The target is the toxin RelG from Streptomycetaceae: MKYAFRFTTAAQRQLRTISRPDAMRILTALTALGDDPYRQDADVKKLTGPSGLYRLRVGSYRIAYQINDGELLILVVKVGDRRDVYRNL

The starting binder is a nanobody of 122 residues: EVQVVESGGGLVQPGGSLRLSCAASGFTSSFTLLFFGWYRQAPGNQHERVAIIFSDGSTDYPDSVKGRFTISRDNAKNTGYLQMNSLKSEDTAVYYCATGGFYSDGVFRSYWGQGTQVTVSS

Here is the predicted structure of the unmutated complex.
Amino acid sequence: MKYAFRFTTAAQRQLRTISRPDAMRILTALTALGDDPYRQDADVKKLTGPSGLYRLRVGSYRIAYQINDGELLILVVKVGDRRDVYRNL
Amino acid sequence: EVQVVESGGGLVQPGGSLRLSCAASGFTSSFTLLFFGWYRQAPGNQHERVAIIFSDGSTDYPDSVKGRFTISRDNAKNTGYLQMNSLKSEDTAVYYCATGGFYSDGVFRSYWGQGTQVTVSS
Repeated sequence: MKYAFRFTTAAQRQLRTISRPDAMRILTALTALGDDPYRQDADVKKLTGPSGLYRLRVGSYRIAYQINDGELLILVVKVGDRRDVYRNL
Repeated sequence: EVQVVESGGGLVQPGGSLRLSCAASGFTSSFTLLFFGWYRQAPGNQHERVAIIFSDGSTDYPDSVKGRFTISRDNAKNTGYLQMNSLKSEDTAVYYCATGGFYSDGVFRSYWGQGTQVTVSS
């Protein structure tokens, strides 16, 4: 089952601050994630707490996202360096 | 409506070659296509990336296919291709094309085809 994905306005701004080669790596990793977002993957972790968010690692970057199974949609809510992405979640 | 359609799969002997095509259509003018990707899935396995080509022509391959597979694209036709040489039984899988890009409002979307079967068997 293949998921589509959207970025929040904040996540779009964050992605635009990242170098083009790194942003492309992130985008291709998200495309693969959309094939099976629940697969066992060392780079994927469900975050603890009430947020219900997941995190994908891509190099030094972290991508925080929600999964909406009803719409087959992944909503990316934050993109950034590992030190930055967990602030204000 | 956006459509991504693979073709070119089939049965081939070990050491043989196949060329897959991926035709993408139905995009609005607000969509900027960034890459074509080829992925494969054998029964019981997850999708494996086998090739990516970006709009600037740069490519990326995993070690398992490097030197044997070549991805290319024809921007005028919105078509991606995968040339697969020196095929092995381990290459047997359903091959999926995916495309990805941004709409002018900043929304990223990717689109997947339905897959084309490649079988490498003597």

The site on RelG combines a strand, running from Ala4 to Phe7, with a helical face that includes Met24, Arg25, Leu27, Thr28 and Thr31. In the starting complex, the nanobody's CDR1 and CDR2 loops sit against the helical face, while CDR3 spans helix and strand. Residues are numbered sequentially along each chain, without an antibody numbering scheme. All structures and binding effects here come from computer modelling, and none has been measured. Each trial makes one replacement in the best design so far and is judged against that design.

The first trial is F102L, in CDR3, and its predicted effect is to weaken binding. The binder's Phe102 rests against Leu27 on the target helix, and with leucine in its place the complex can no longer be modelled with confidence. Leucine is still hydrophobic, so the position may need the reach or flat surface of an aromatic ring. Phe102 stays.

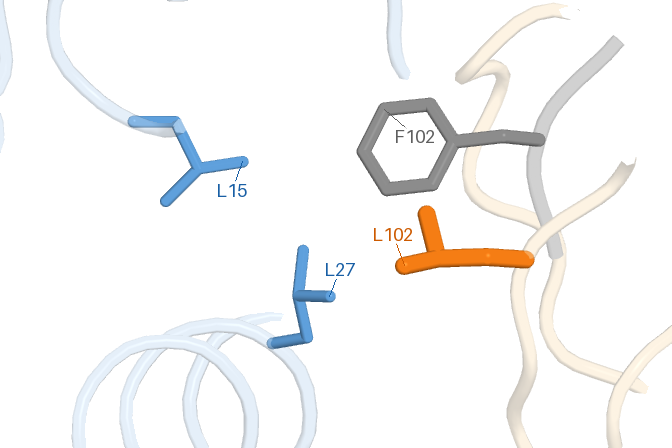
F102L is shown with the old side chain in gray, the new one in orange, and target residues Leu15 and Leu27 in blue. The close-ups each come from a single predicted structure, whose polar contacts are dashed; the text follows the consensus of the predictions, so the two can differ.

Next comes L34S, in CDR1. If I had to sum up the prediction in a word, it'd be better. The binder's Leu34 lies against target Met24, whereas the small, polar serine has no consistent contact with the target. Losing a contact doesn't by itself explain a gain, though a smaller residue might let its neighbours settle more comfortably. L34S is carried forward.

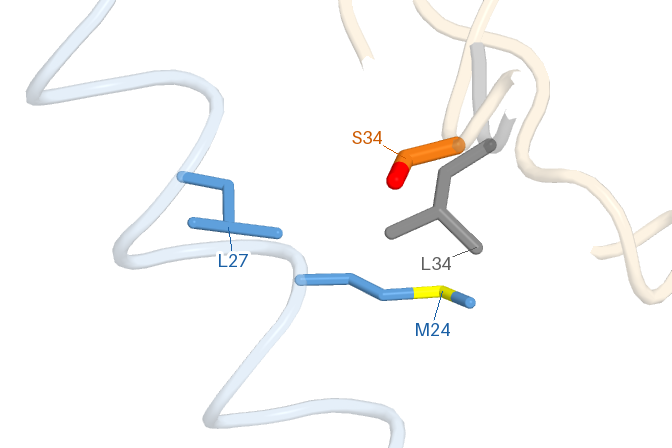
L34S is shown beside target residues Met24 and Leu27.

With F35R, one position along in CDR1, computed affinity for the target falls sharply. The binder's Phe35 covers Thr28 and Thr31 on the target helix, and the arginine variant finds no convincing binding position. Threonine has a methyl group that can sit well against a ring, so a flexible, charged side chain is probably a poor match for this patch. The replacement is dropped.

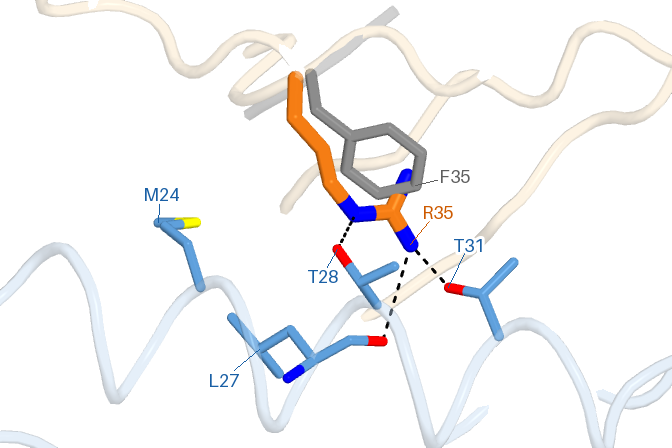
F35R is shown with target residues Met24, Leu27, Thr28 and Thr31.

If V107L, in CDR3, is tested, it is expected to come out ahead of the best design so far. The binder's Val107 touches Arg6 on the target strand. Leucine keeps that contact and also reaches target Ala4. Alternate side chains on a strand point the same way, and leucine's extra carbon seems to let it bridge these neighbours. V107L joins L34S in the design.

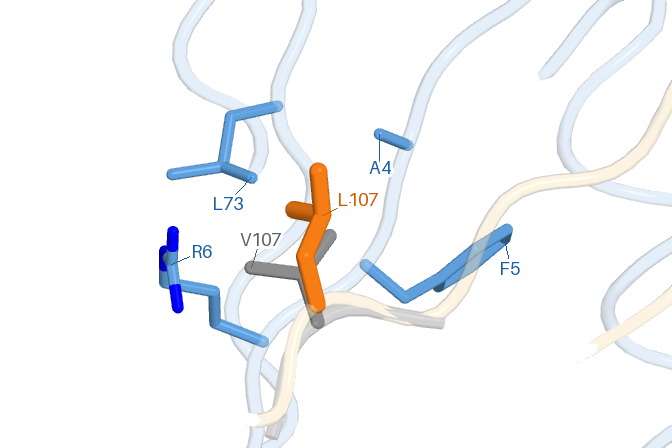
V107L is shown with target residues Ala4, Phe5, Arg6 and Leu73.

The way I read the prediction, F54T in CDR2 is a large gain for binding. The binder's Phe54 lies across target Met24 and Thr28, while threonine touches only Met24. The ring may be too bulky here, keeping the rest of the nanobody from seating well against the helix. A side chain that touches more of the target is not always a better fit. The best design so far now carries L34S, V107L and F54T.

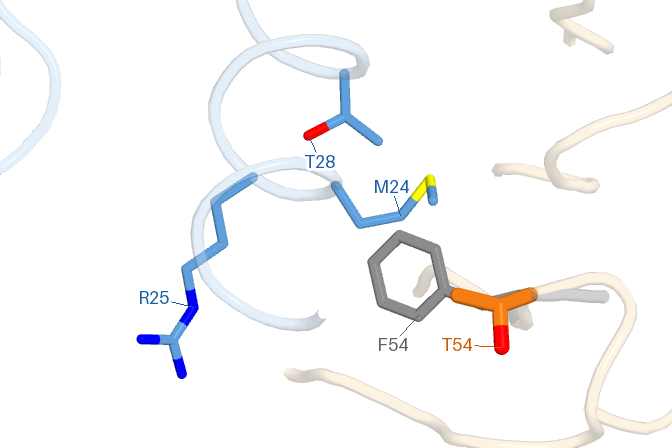
F54T is shown with target residues Met24, Arg25 and Thr28.

What R109D, in CDR3, does to modelled binding is weaken it severely. The binder's Arg109 leans on target Ala4, and with aspartate there is no reliable model of the complex. Arginine has a long hydrocarbon stem that can lie against a small nonpolar residue. Aspartate both shortens that stem and reverses the charge, so either change could be responsible. Arg109 is retained.

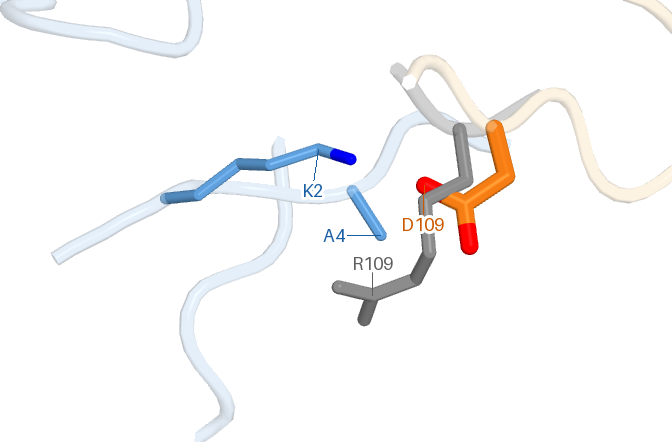
R109D is shown near target residues Lys2 and Ala4.

For F108H, also in CDR3, the short version of the prediction is much worse. The binder's Phe108 makes a backbone-to-backbone hydrogen bond with target Phe5 and nestles against both Phe5 and Leu27, linking the strand and helix parts of the site. The histidine variant cannot be placed with confidence. Histidine has the same backbone groups to offer, which suggests that the trouble is its smaller, more polar ring in a hydrophobic spot. Phe108 stays.

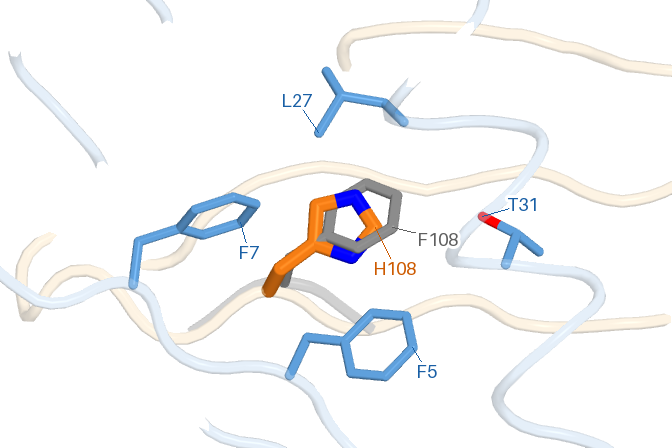
F108H is shown among target residues Phe5, Phe7, Leu27 and Thr31.

Back in CDR1, the S34I variant's predicted affinity is about unchanged. In the best design so far, the binder's Ser34 now touches target Met24, and isoleucine does the same. The added hydrophobic bulk appears to buy nothing, so serine remains.

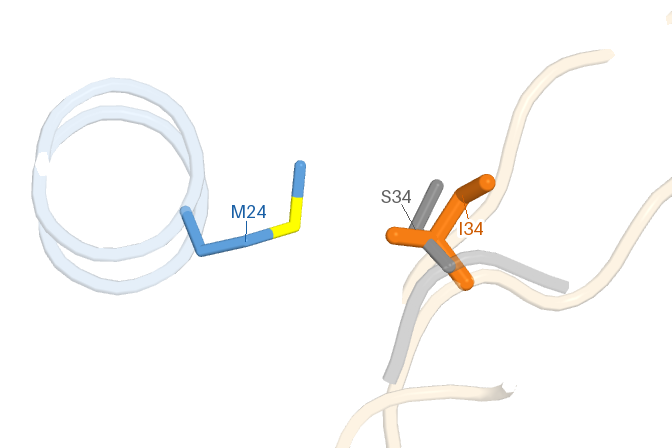
S34I is shown next to target residue Met24.

S34L restores the starting residue, and in a test it is expected to finish about level with the best design so far. Where the binder's Ser34 sits against target Met24, leucine only grazes Met24 and Leu27. Serine beat leucine earlier, but that was before V107L and F54T, so its advantage seems to depend on the surrounding design. Perhaps Leu34 and Phe54 crowded each other around target Met24, although no trial isolates that. Ser34 is kept.

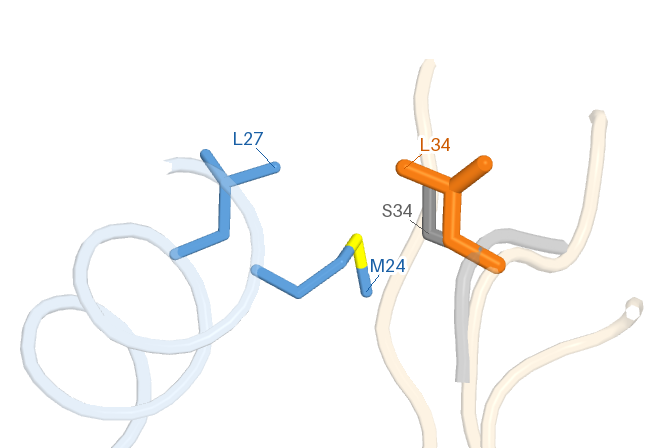
S34L is shown with target residues Met24 and Leu27.

I read R109E, in CDR3, as a heavy loss for predicted binding. The binder gives up the arginine that rests on target Ala4, and no dependable bound arrangement emerges. Glutamate is longer than aspartate yet also fares badly, so a little more reach is no remedy. Negative charge may be unwelcome here, or arginine's particular shape may matter. The design keeps Arg109.

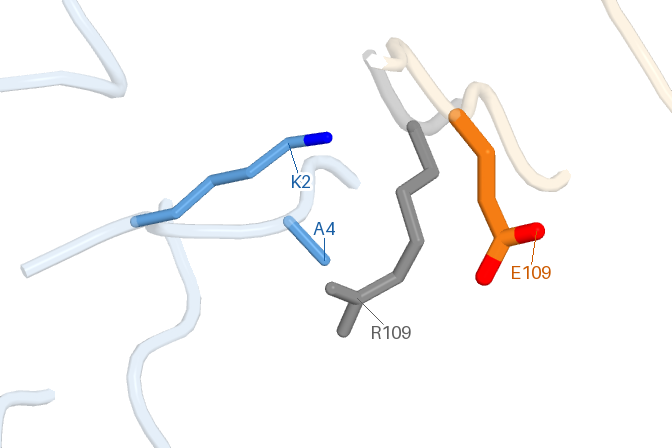
R109E is shown near target residues Lys2 and Ala4.

What F102Q does in CDR3 is greatly weaken computed binding. At this stage the binder's Phe102 sits against target Phe7 and Leu27. Glutamine leaves both and merely brushes target Gln12, and the hydrogen bond from binder Ser110 to target Thr31 disappears too. Together with the leucine result, this suggests that the ring fills a hydrophobic space and helps hold the rest of CDR3 in position. The replacement is discarded.

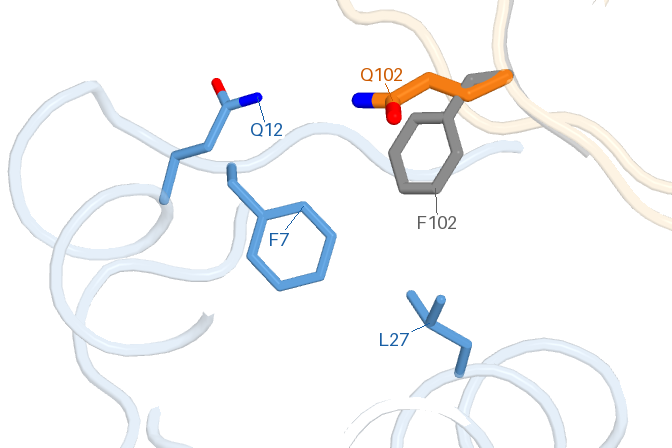
F102Q is shown with target residues Phe7, Gln12 and Leu27.

Summed up briefly, the forecast for T54K in CDR2 is far worse. Both threonine and lysine touch target Met24, so the contacts alone don't explain the drop. Lysine does bring a long, positive side chain toward a helix that carries the target's Arg20 and Arg25. Since phenylalanine also trails threonine, a preference for a compact residue would fit both results. Thr54 stays.

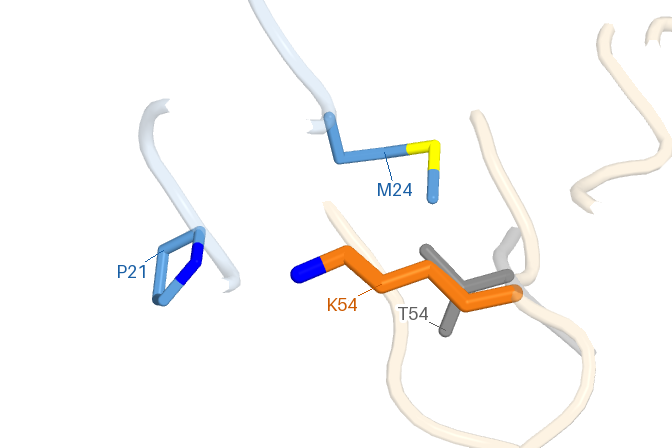
T54K is shown beside target residues Pro21 and Met24.

With D60K, also in CDR2, predicted affinity drops steeply. The binder's Asp60 forms a salt bridge with target Arg25, and the lysine variant has no well-defined position on the target. The likely reason is electrostatic, as an attraction between opposite charges gives way to repulsion between like ones. Asp60 is retained.

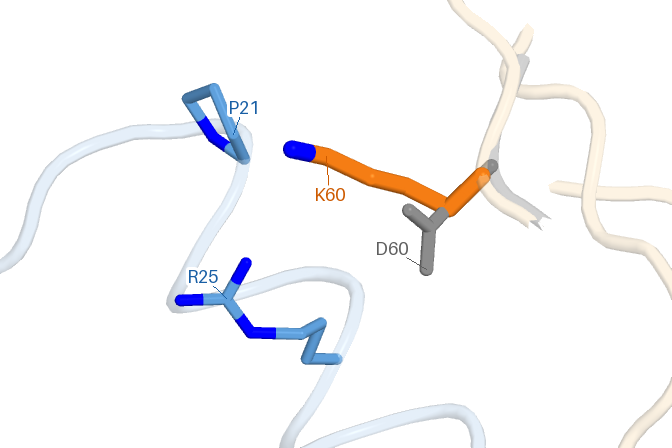
D60K is shown with target residues Pro21 and Arg25.

Put to the test, the CDR2 replacement I52Q is expected to land far behind the best design so far. The binder's Ile52 presses against target Thr28. Glutamine keeps that contact and even adds a hydrogen bond to the same residue. A polar amide must shed water to enter an interface, however, and the new bond may not repay that cost or make up for isoleucine's hydrophobic fit. Ile52 stays.

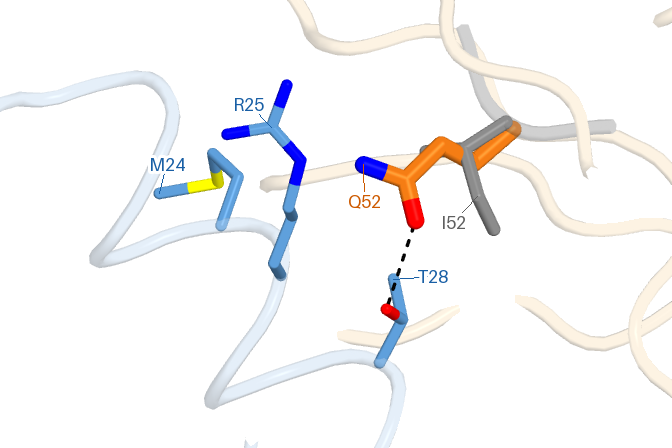
I52Q is shown with target residues Met24, Arg25 and Thr28.

The way I see it, F35L in CDR1 is a major loss for modelled binding. The binder's Phe35 now spans target Leu27, Thr28 and Thr31, and with leucine the placement of the nanobody becomes uncertain. Arginine's poor showing could be blamed on charge, but leucine's cannot. The broad aromatic ring is probably what this stretch of helix favors, and it is kept.

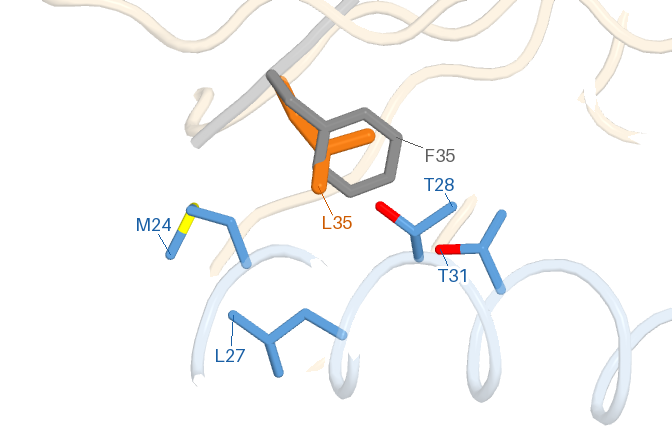
F35L is shown with target residues Met24, Leu27, Thr28 and Thr31.

The predicted effect of L107F, in CDR3, is to weaken binding a great deal. The binder's Leu107 fits against target Ala4 and Arg6, while the phenylalanine variant yields no trustworthy complex. The position seems to have a narrow size window, with valine a little short and a rigid ring too large. Leu107 remains.

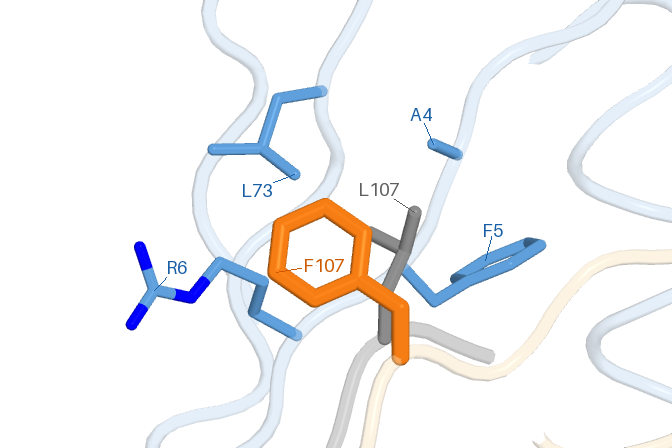
L107F is shown with target residues Ala4, Phe5, Arg6 and Leu73.

In a word, the computed result for D105N in CDR3 is worse. The binder's Asp105 holds target Arg6 through a backbone hydrogen bond and a salt bridge. Asparagine, similar in shape but neutral, keeps the hydrogen bond and loses the salt bridge. That points fairly cleanly to the charge as the useful feature, and Asp105 stays.

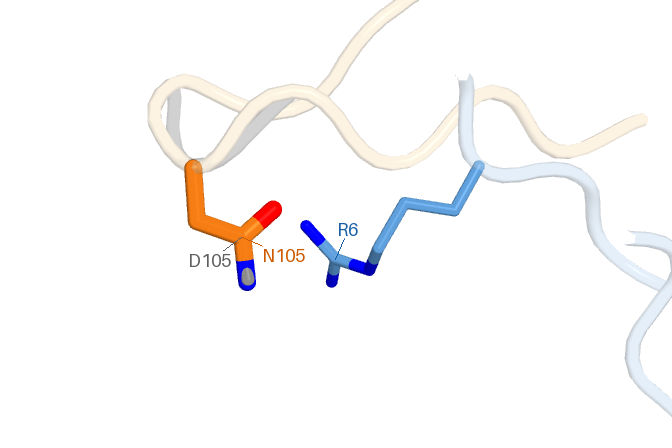
D105N is shown next to target residue Arg6.

With D60Q, in CDR2, predicted affinity is roughly maintained. The salt bridge from binder Asp60 to target Arg25 is lost, but glutamine lies along Arg25 and hydrogen-bonds to the backbone of target Pro21. Elsewhere, the binder's framework residue Tyr39 gains a contact with target Ala32. These new interactions plausibly offset the loss, so the position can accept a neutral polar residue even though lysine does badly. With no clear gain, the design keeps Asp60.

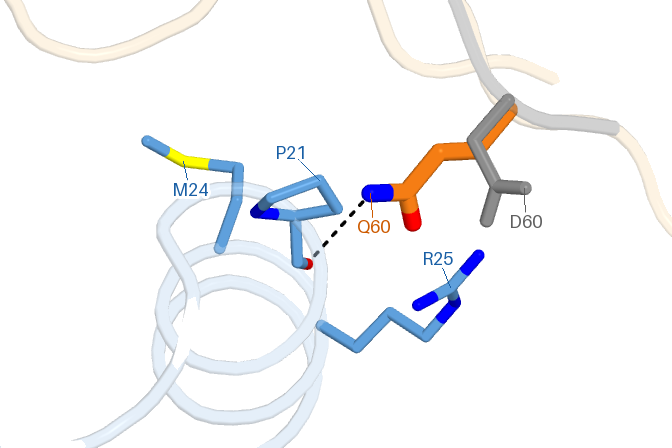
D60Q is shown with target residues Pro21, Met24 and Arg25.

The best design overall carries L34S, F54T and V107L, and is predicted to bind far better than the starting nanobody. Its sequence is: EVQVVESGGGLVQPGGSLRLSCAASGFTSSFTLSFFGWYRQAPGNQHERVAIITSDGSTDYPDSVKGRFTISRDNAKNTGYLQMNSLKSEDTAVYYCATGGFYSDGLFRSYWGQGTQVTVSS

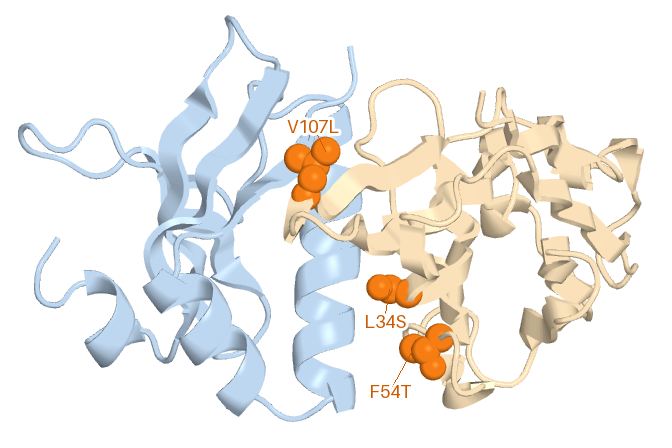
The whole final complex is shown with the target in pale blue, the binder in pale orange, and the side chains that differ from the start as orange spheres.

For this face of RelG, the predictions favor an aromatic core. The binder's Phe35 covers the target helix, while Phe102 and Phe108 connect target Leu27 to Phe7 and Phe5 on the strand. Around that core, they favor carefully sized side chains on the binder: a hydrophobic isoleucine at 52 against target Thr28, a compact threonine at 54 against Met24, and a leucine at 107 reaching Ala4 and Arg6. Binder position 34 is permissive in the final setting, where serine, isoleucine and leucine fare alike.

The predictions also favor partners for the target's arginines, with a negative charge at binder position 105 for Arg6 and either aspartate or glutamine at 60 for Arg25. The binder's own Arg109 is best kept against target Ala4. The things to avoid in the binder are smaller or more polar substitutes for the core phenylalanines, a bulky ring at 54 or 107, lysine at 54 or 60, an acidic residue at 109, and a polar amide at 52, even one that adds a hydrogen bond.